# Shaping a nanobody against a TerB family protein

The target is a TerB family tellurite resistance protein from Arcobacteraceae, possibly one domain of it: MYLNYLEENEKKAFLKLAHMIANSDDEFCDNERIIINSYCNEMGIRDIEFDKNELIDIVAYQFKTDQSRRIVIFELMNIINANGEFKDNERAIIDVLLKEFNIEEKFLNDVKQWSDSMSHLVEQGYKLVISFGTDNDIK

The starting binder is a nanobody: QVQLQESGGGLVQPGGSLRLSCAASGSDISRELVGWYRQAPGKQREPVAISKPRGGTGYAEPVKGRFTISRDNAQNKVYLQMNSLKPEDTAVYYCWLLEDDDAKDSWGQGTQVTVSS

The two are predicted to dock like this:
Amino acid sequence: MYLNYLEENEKKAFLKLAHMIANSDDEFCDNERIIINSYCNEMGIRDIEFDKNELIDIVAYQFKTDQSRRIVIFELMNIINANGEFKDNERAIIDVLLKEFNIEEKFLNDVKQWSDSMSHLVEQGYKLVISFGTDNDIK
Amino acid sequence: QVQLQESGGGLVQPGGSLRLSCAASGSDISRELVGWYRQAPGKQREPVAISKPRGGTGYAEPVKGRFTISRDNAQNKVYLQMNSLKPEDTAVYYCWLLEDDDAKDSWGQGTQVTVSS
Repeated sequence: MYLNYLEENEKKAFLKLAHMIANSDDEFCDNERIIINSYCNEMGIRDIEFDKNELIDIVAYQFKTDQSRRIVIFELMNIINANGEFKDNERAIIDVLLKEFNIEEKFLNDVKQWSDSMSHLVEQGYKLVISFGTDNDIK
Repeated sequence: QVQLQESGGGLVQPGGSLRLSCAASGSDISRELVGWYRQAPGKQREPVAISKPRGGTGYAEPVKGRFTISRDNAQNKVYLQMNSLKPEDTAVYYCWLLEDDDAKDSWGQGTQVTVSS
């Protein structure tokens, strides 16, 4: 959504973080692949192979501004939400980033609330298109 | 023109220790991200350890608890203390610096570390 605000080196670094999140639980699912492909399309860059030897501290160091750091956390939550639950290995990666970026837990909670609200609005829109007259949902 | 000069490599027995040193010139490392990479025969160069300019360190998983990076900003030097060495640690070790302002990296020539019976 906001990845084009990133500098070119930051776009490549973000893609490395996305792969770290996607590979943190031994399974790289189809939903995660779709999201990573959409990131590549938005940023206008080619995908990369996951490098298990990459250091998160080196990748995180590429992000110098509060804006770029907040965009990274915001967009990584899309990958995490595709998994359905916030797994311990994914949380560990996010915790490193929050500390390195000097970003409080409240921001993470605000992003989660935003993501849940967006999902709710999309579902309401779907119900307007697919269901009518028999649907008891308010919104 | 940042220049990095490694020293302290050599042959060591498994379980042994070695300390690598890197002298930097042309940059004040107190402001820079510095560290060590290594390249084993037939493998890609990989990060080993980093030291952040405002404090903090990071380590590759295979070396955690065995290797310790440190820096001496006054002497413009970076160190890698390597303990409990394994044959898998055999590689050319490179000093590395990433300039904070322009994201330009610099590399040393490398020093050979060989862990063998």

The site centers on the target's helical residues Asp57, Ile58 and Tyr61, flanked by Asn53, Leu55, Lys64 and Glu100. The nanobody meets it with its three binding loops (CDR1 to CDR3) and its framework. Numbering is sequential along each chain, not by an antibody scheme.

All structures and binding outcomes here come from computer prediction, and none has been measured. Each variant mutates the nanobody and is compared with the best design so far.

## The loops around target Tyr61

Q: What does aspartate in place of Pro53 do?

A: The modelled interaction gets weaker. This CDR2 proline rests against the target's Tyr61, while aspartate hardly reaches it. A small charged group is probably a poor substitute for a nonpolar ring beside an aromatic one.

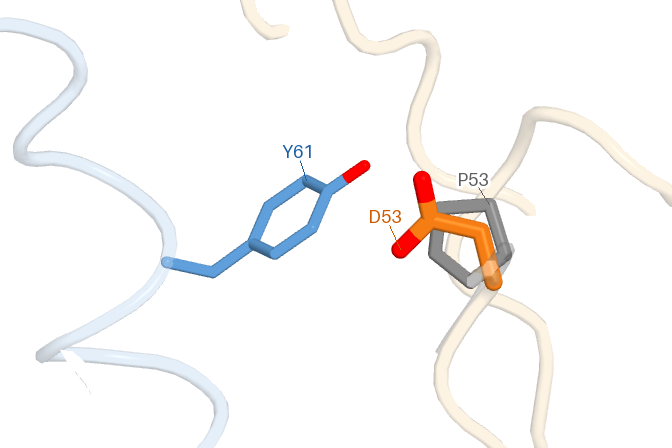
Aspartate in place of Pro53 near target Tyr61, with the old side chain gray, the new one orange and target residues blue. These views use one predicted model apiece and draw its polar contacts as dashes; the description keeps to bonds found in a majority of the models.

Q: What about phenylalanine in place of Leu33, with alanine in place of Gly58?

A: The pair is predicted to be severely damaging, and no reliable complex emerges. Originally, Leu33 in CDR1 lies against target Tyr61, and Gly58 in CDR2 grazes target Leu55 and Asp57. Both mutations add bulk, and this variant cannot separate their effects.

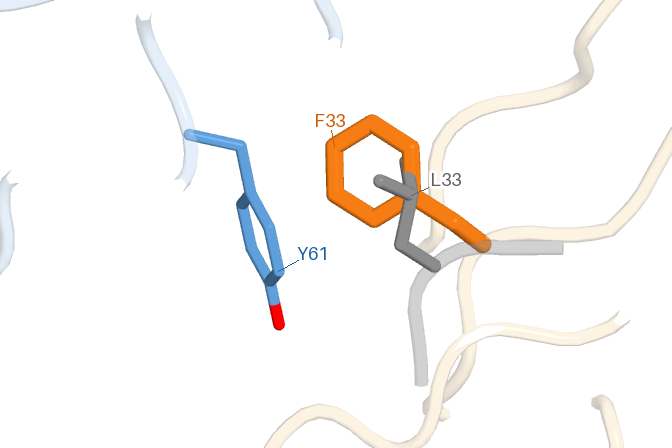
Phenylalanine in place of Leu33, with target Tyr61.

Q: How does leucine in place of Pro53 fare alongside lysine in place of Tyr59?

A: The modelled interaction gets much weaker, with no dependable binding arrangement. The variant gives up the proline on target Tyr61 and a CDR2 tyrosine that only brushes target Leu55. Either change could be responsible.

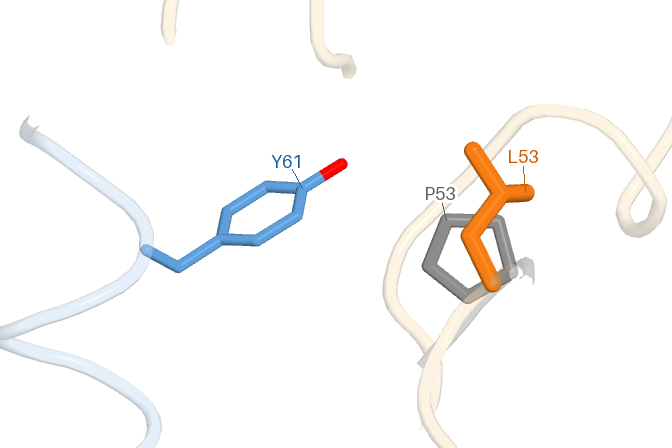
Leucine in place of Pro53, with target Tyr61.

Q: What happens with phenylalanine in place of Asp100?

A: This mutation is predicted to be damaging. In CDR3, Asp100 hydrogen-bonds to target Tyr61 and forms a salt bridge with target Lys64. Phenylalanine lies against both but can make neither bond, suggesting that polar pairing matters more here than added surface.

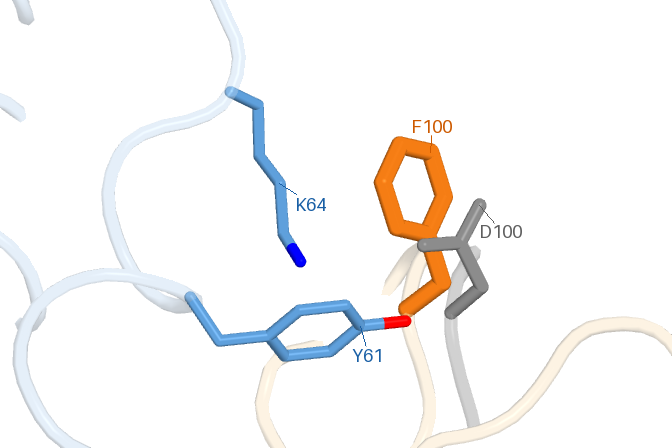
Phenylalanine in place of Asp100, with target Tyr61 and Lys64.

Q: And methionine in place of Pro53?

A: The predicted damage is large, and the nanobody has no convincing placement. Methionine is nonpolar, so hydrophobicity alone evidently cannot replace proline on target Tyr61. Proline's compact shape, or its restraint of the backbone, may be what counts.

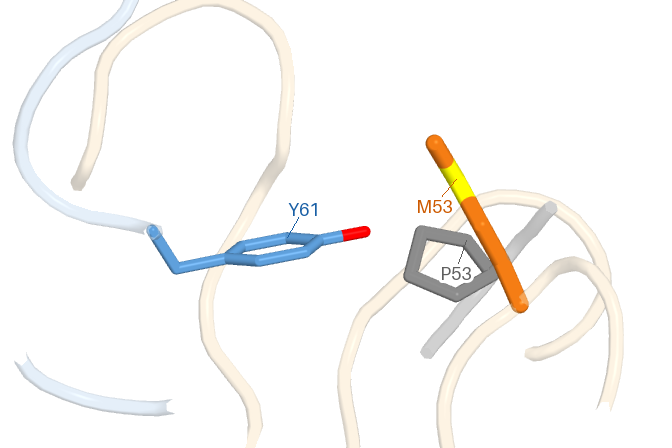
Methionine in place of Pro53, with target Tyr61.

## Facing the target's Asp57 to Gln62 stretch

Q: What follows from glutamate in place of Leu33?

A: The modelled interaction becomes far weaker, leaving no trustworthy complex. Leucine offers a nonpolar surface to target Tyr61. A negative charge here would probably be costly to bury, especially near target Asp57.

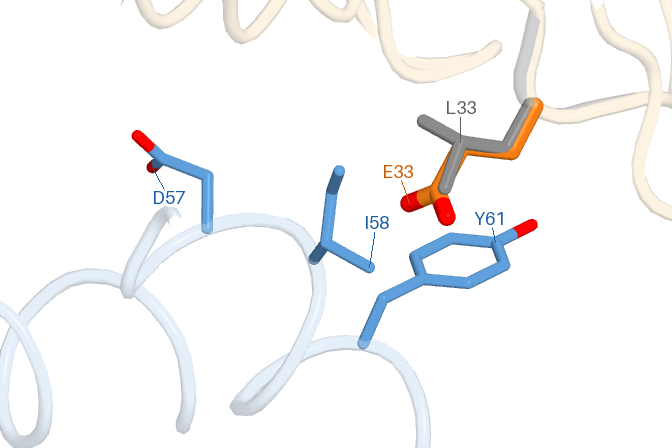
Glutamate in place of Leu33, laid onto the earlier design's pose beside target Asp57, Ile58 and Tyr61.

Q: What is the effect of arginine in place of Gly58?

A: It is predicted to be damaging. Where glycine makes only glancing contact, arginine presses on target Leu55 and Asp57 and forms a salt bridge with the latter. The nanobody's Leu33 also gains contact with target Ile58. These additions do not explain the decline, though fitting in so long a side chain may carry a cost.

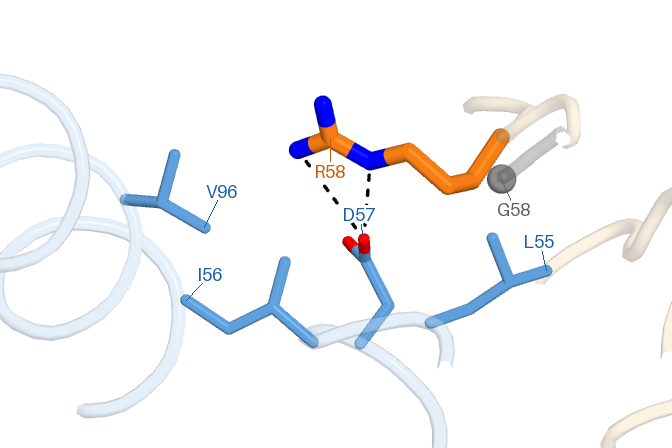
Arginine in place of Gly58, with target Leu55, Ile56, Asp57 and Val96.

Q: How does methionine in place of Leu98 compare?

A: The modelled interaction gets stronger, and this variant becomes the best design so far. The CDR3 leucine sits against target Tyr61, whereas methionine settles on target Gln62. Its unbranched, flexible chain may follow this part of the helix more easily.

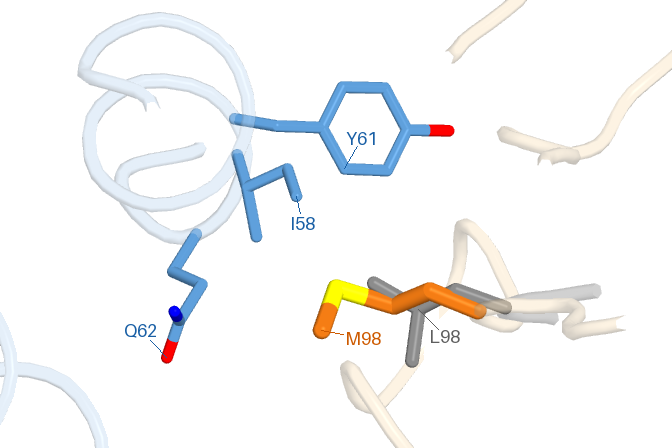
Methionine in place of Leu98, with target Ile58, Tyr61 and Gln62.

Q: With Met98 retained, what does glutamine in place of Leu33 do?

A: It is predicted to be highly damaging, and no credible pose remains. Leu33 now touches both Ile58 and Tyr61 of the target. Since neutral glutamine fares as poorly as glutamate, polarity itself seems to be the problem.

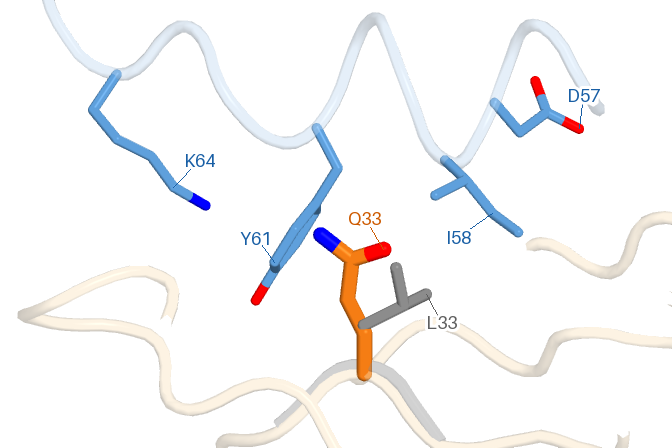
Glutamine in place of Leu33, laid onto the earlier design's pose beside target Asp57, Ile58, Tyr61 and Lys64.

Q: What about methionine in place of Leu33, with alanine in place of Gly58?

A: Together they are predicted to be advantageous, and both are carried forward. Methionine keeps the nonpolar contacts with target Ile58 and Tyr61, while alanine's methyl group rests on target Asp57, which glycine only skims.

Elsewhere, the nanobody's Ile50 shifts from target Asp57 to Leu55, and its Pro47 leaves target Ile58. In CDR3, Asp100 adds a backbone hydrogen bond with target Lys64, and Ala103 meets target Gln62. This variant alone cannot assign the credit to either mutation.

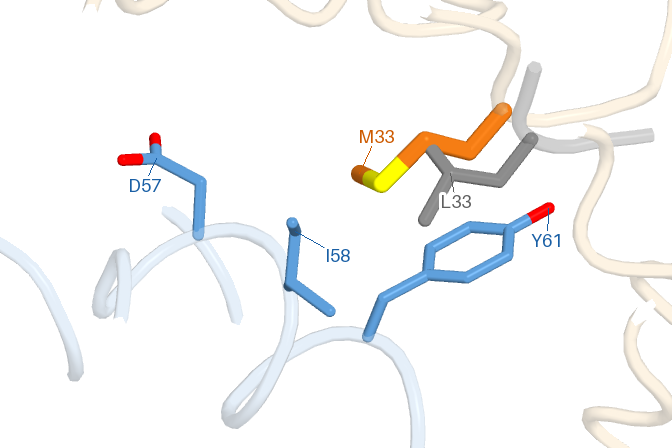
Methionine in place of Leu33, with target Asp57, Ile58 and Tyr61.

## The CDR2 side of the interface

Q: What happens with arginine in place of Ile50?

A: The modelled interaction weakens sharply, and the pose becomes uncertain. Ile50 nestles against the target's Leu55 and Ile58. A long, charged side chain probably suits this hydrophobic patch poorly, even with the acidic target Asp57 nearby.

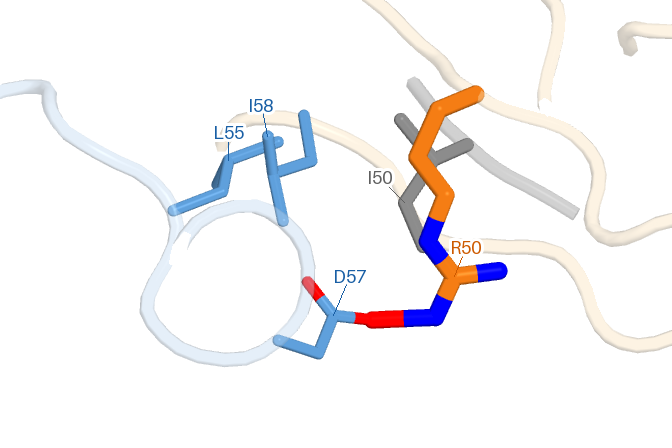
Arginine in place of Ile50, with target Leu55, Asp57 and Ile58.

Q: How does alanine in place of Pro53 fare with lysine in place of Ala58?

A: The combination is predicted to be damaging. Ala53 holds no consistent target contact, so the packing on Tyr61 is lost. Lys58 stays against target Asp57 and adds a salt bridge. The effects cannot be separated, but again a salt bridge from this position brings no net gain.

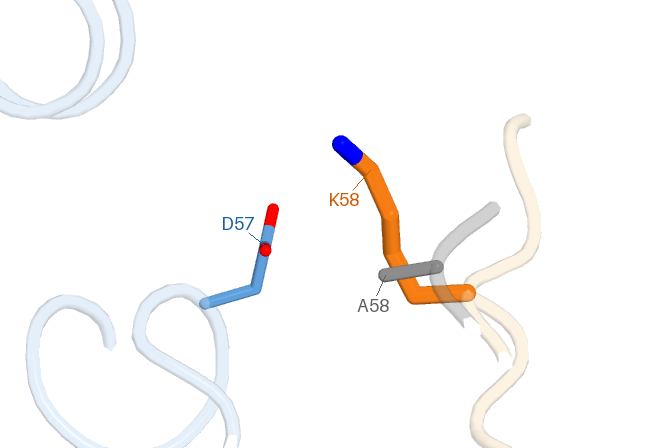
Lysine in place of Ala58, with target Asp57.

## CDR1 and CDR3 along the target helix

Q: What does tyrosine in place of Glu99 change?

A: The mutation is predicted to be tolerated, with essentially no change, so Glu99 stays. Either side chain at this CDR3 position only brushes target Tyr61 and Lys64, which may explain the indifference. The nanobody's Pro47 regains target Ile58, while its Ile50 loses target Leu55.

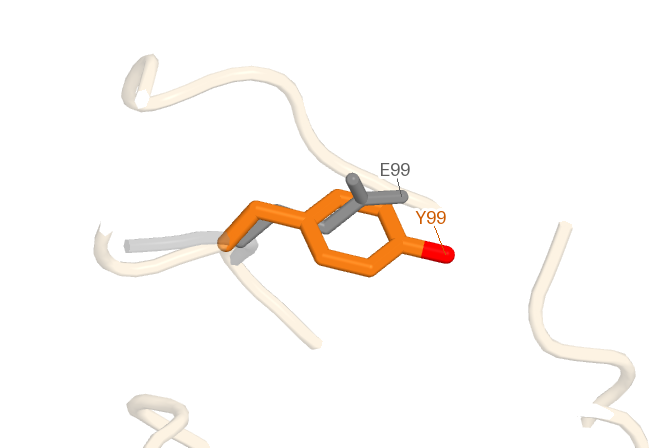
Tyrosine in place of Glu99, with no target residue close enough to be drawn.

Q: What if leucine returns in place of Met33?

A: The modelled interaction holds about level, and Met33 is kept. Both side chains cover target Ile58 and Tyr61. Other contacts rearrange: for example, the nanobody's Glu46 trades its hydrogen bond to target Asn53 for simple packing, and its Met98 loses target Tyr61.

With leucine and methionine interchangeable, Ala58 probably supplied the earlier joint gain. That also makes phenylalanine the likelier cause of the decline when Phe33 and Ala58 came together.

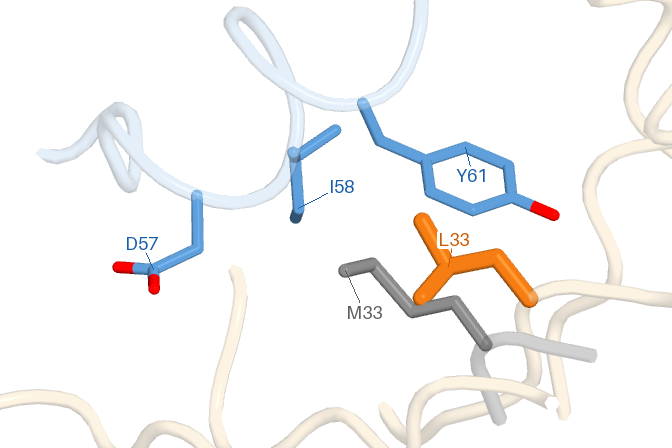
Leucine in place of Met33, with target Asp57, Ile58 and Tyr61.

Q: And tyrosine in place of Glu32?

A: This is predicted to be tolerated, without benefit, and is not adopted. Both residues at this CDR1 position scarcely touch target Tyr61. The nanobody's Asp100 loses its packing on that ring and its backbone hydrogen bond with target Lys64, at no evident cost.

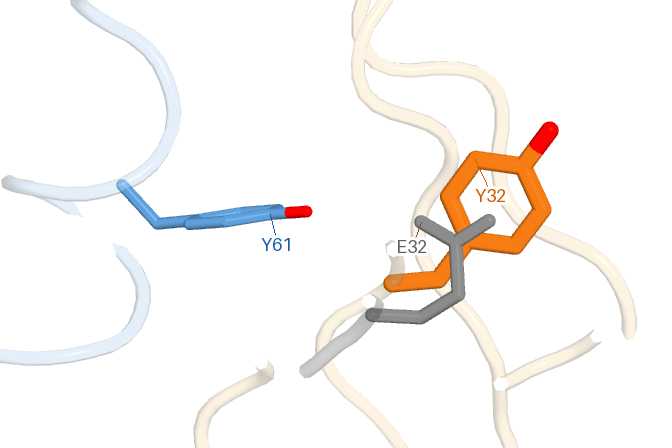
Tyrosine in place of Glu32, with target Tyr61.

Q: What comes of asparagine in place of Ala103?

A: The modelled interaction strengthens, and the mutation is kept. In CDR3, alanine simply leans on target Gln62. Asparagine preserves that contact and hydrogen-bonds to both the Gln62 backbone and target Lys64. The neighboring Asp102 gains a backbone hydrogen bond with target Asn9, although Ile50 loses target Leu55. A small amide, able to donate and accept hydrogen bonds, appears well matched to this polar edge.

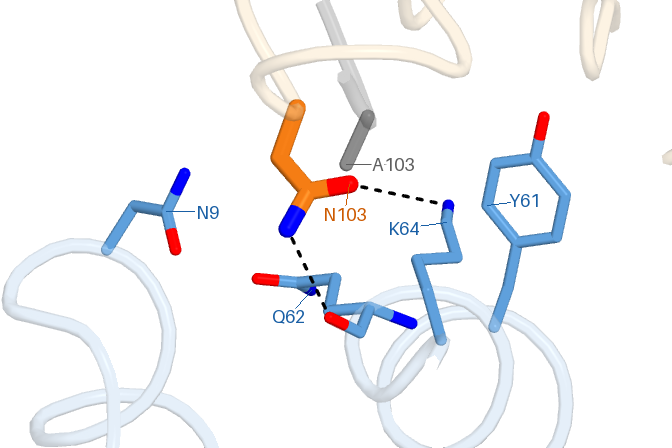
Asparagine in place of Ala103, with target Asn9, Tyr61, Gln62 and Lys64.

## What this target wants from a binder

The best design overall carries Met33, Ala58, Met98 and Asn103. Its interface is confidently modelled, and its predicted interaction is far stronger than that of the starting nanobody.

Its sequence is: QVQLQESGGGLVQPGGSLRLSCAASGSDISREMVGWYRQAPGKQREPVAISKPRGGTAYAEPVKGRFTISRDNAQNKVYLQMNSLKPEDTAVYYCWLMEDDDNKDSWGQGTQVTVSS

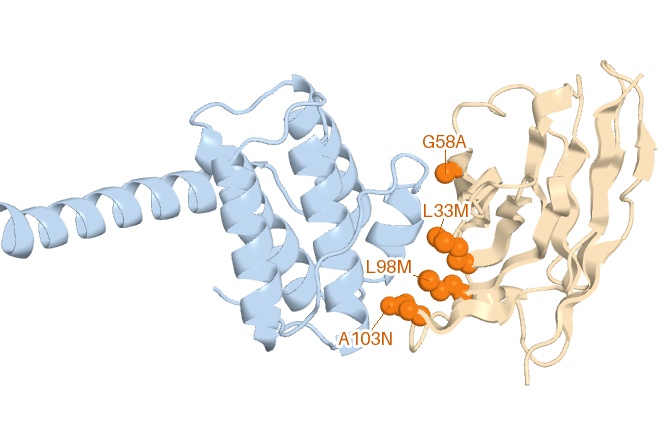
The final complex, with the target pale blue, the nanobody pale orange and side chains that differ from the start as orange spheres.

The predictions favor a nonpolar center over the target's Ile58 and Tyr61. On the nanobody, that means leucine or methionine at 33, isoleucine at 50 and proline at 53, with methionine at 98 extending to target Gln62. Its Tyr37, Pro47 and Trp96 also cover Ile58, though they are never varied.

Around that center, the predictions favor well-placed polar partners: Asp100 for target Tyr61 and Lys64, and Asn103 for target Gln62 and Lys64. The nanobody's Lys52, also untested, forms salt bridges with target Asp57 and Glu100. A small alanine seems best at nanobody position 58, while tyrosine at 32 or 99 makes little difference.

The predictions argue against polar side chains at 33, and probably a bulky ring there too. They also disfavor arginine at 50, replacing Pro53, long positive side chains at 58, and trading Asp100's polar bonds for aromatic packing.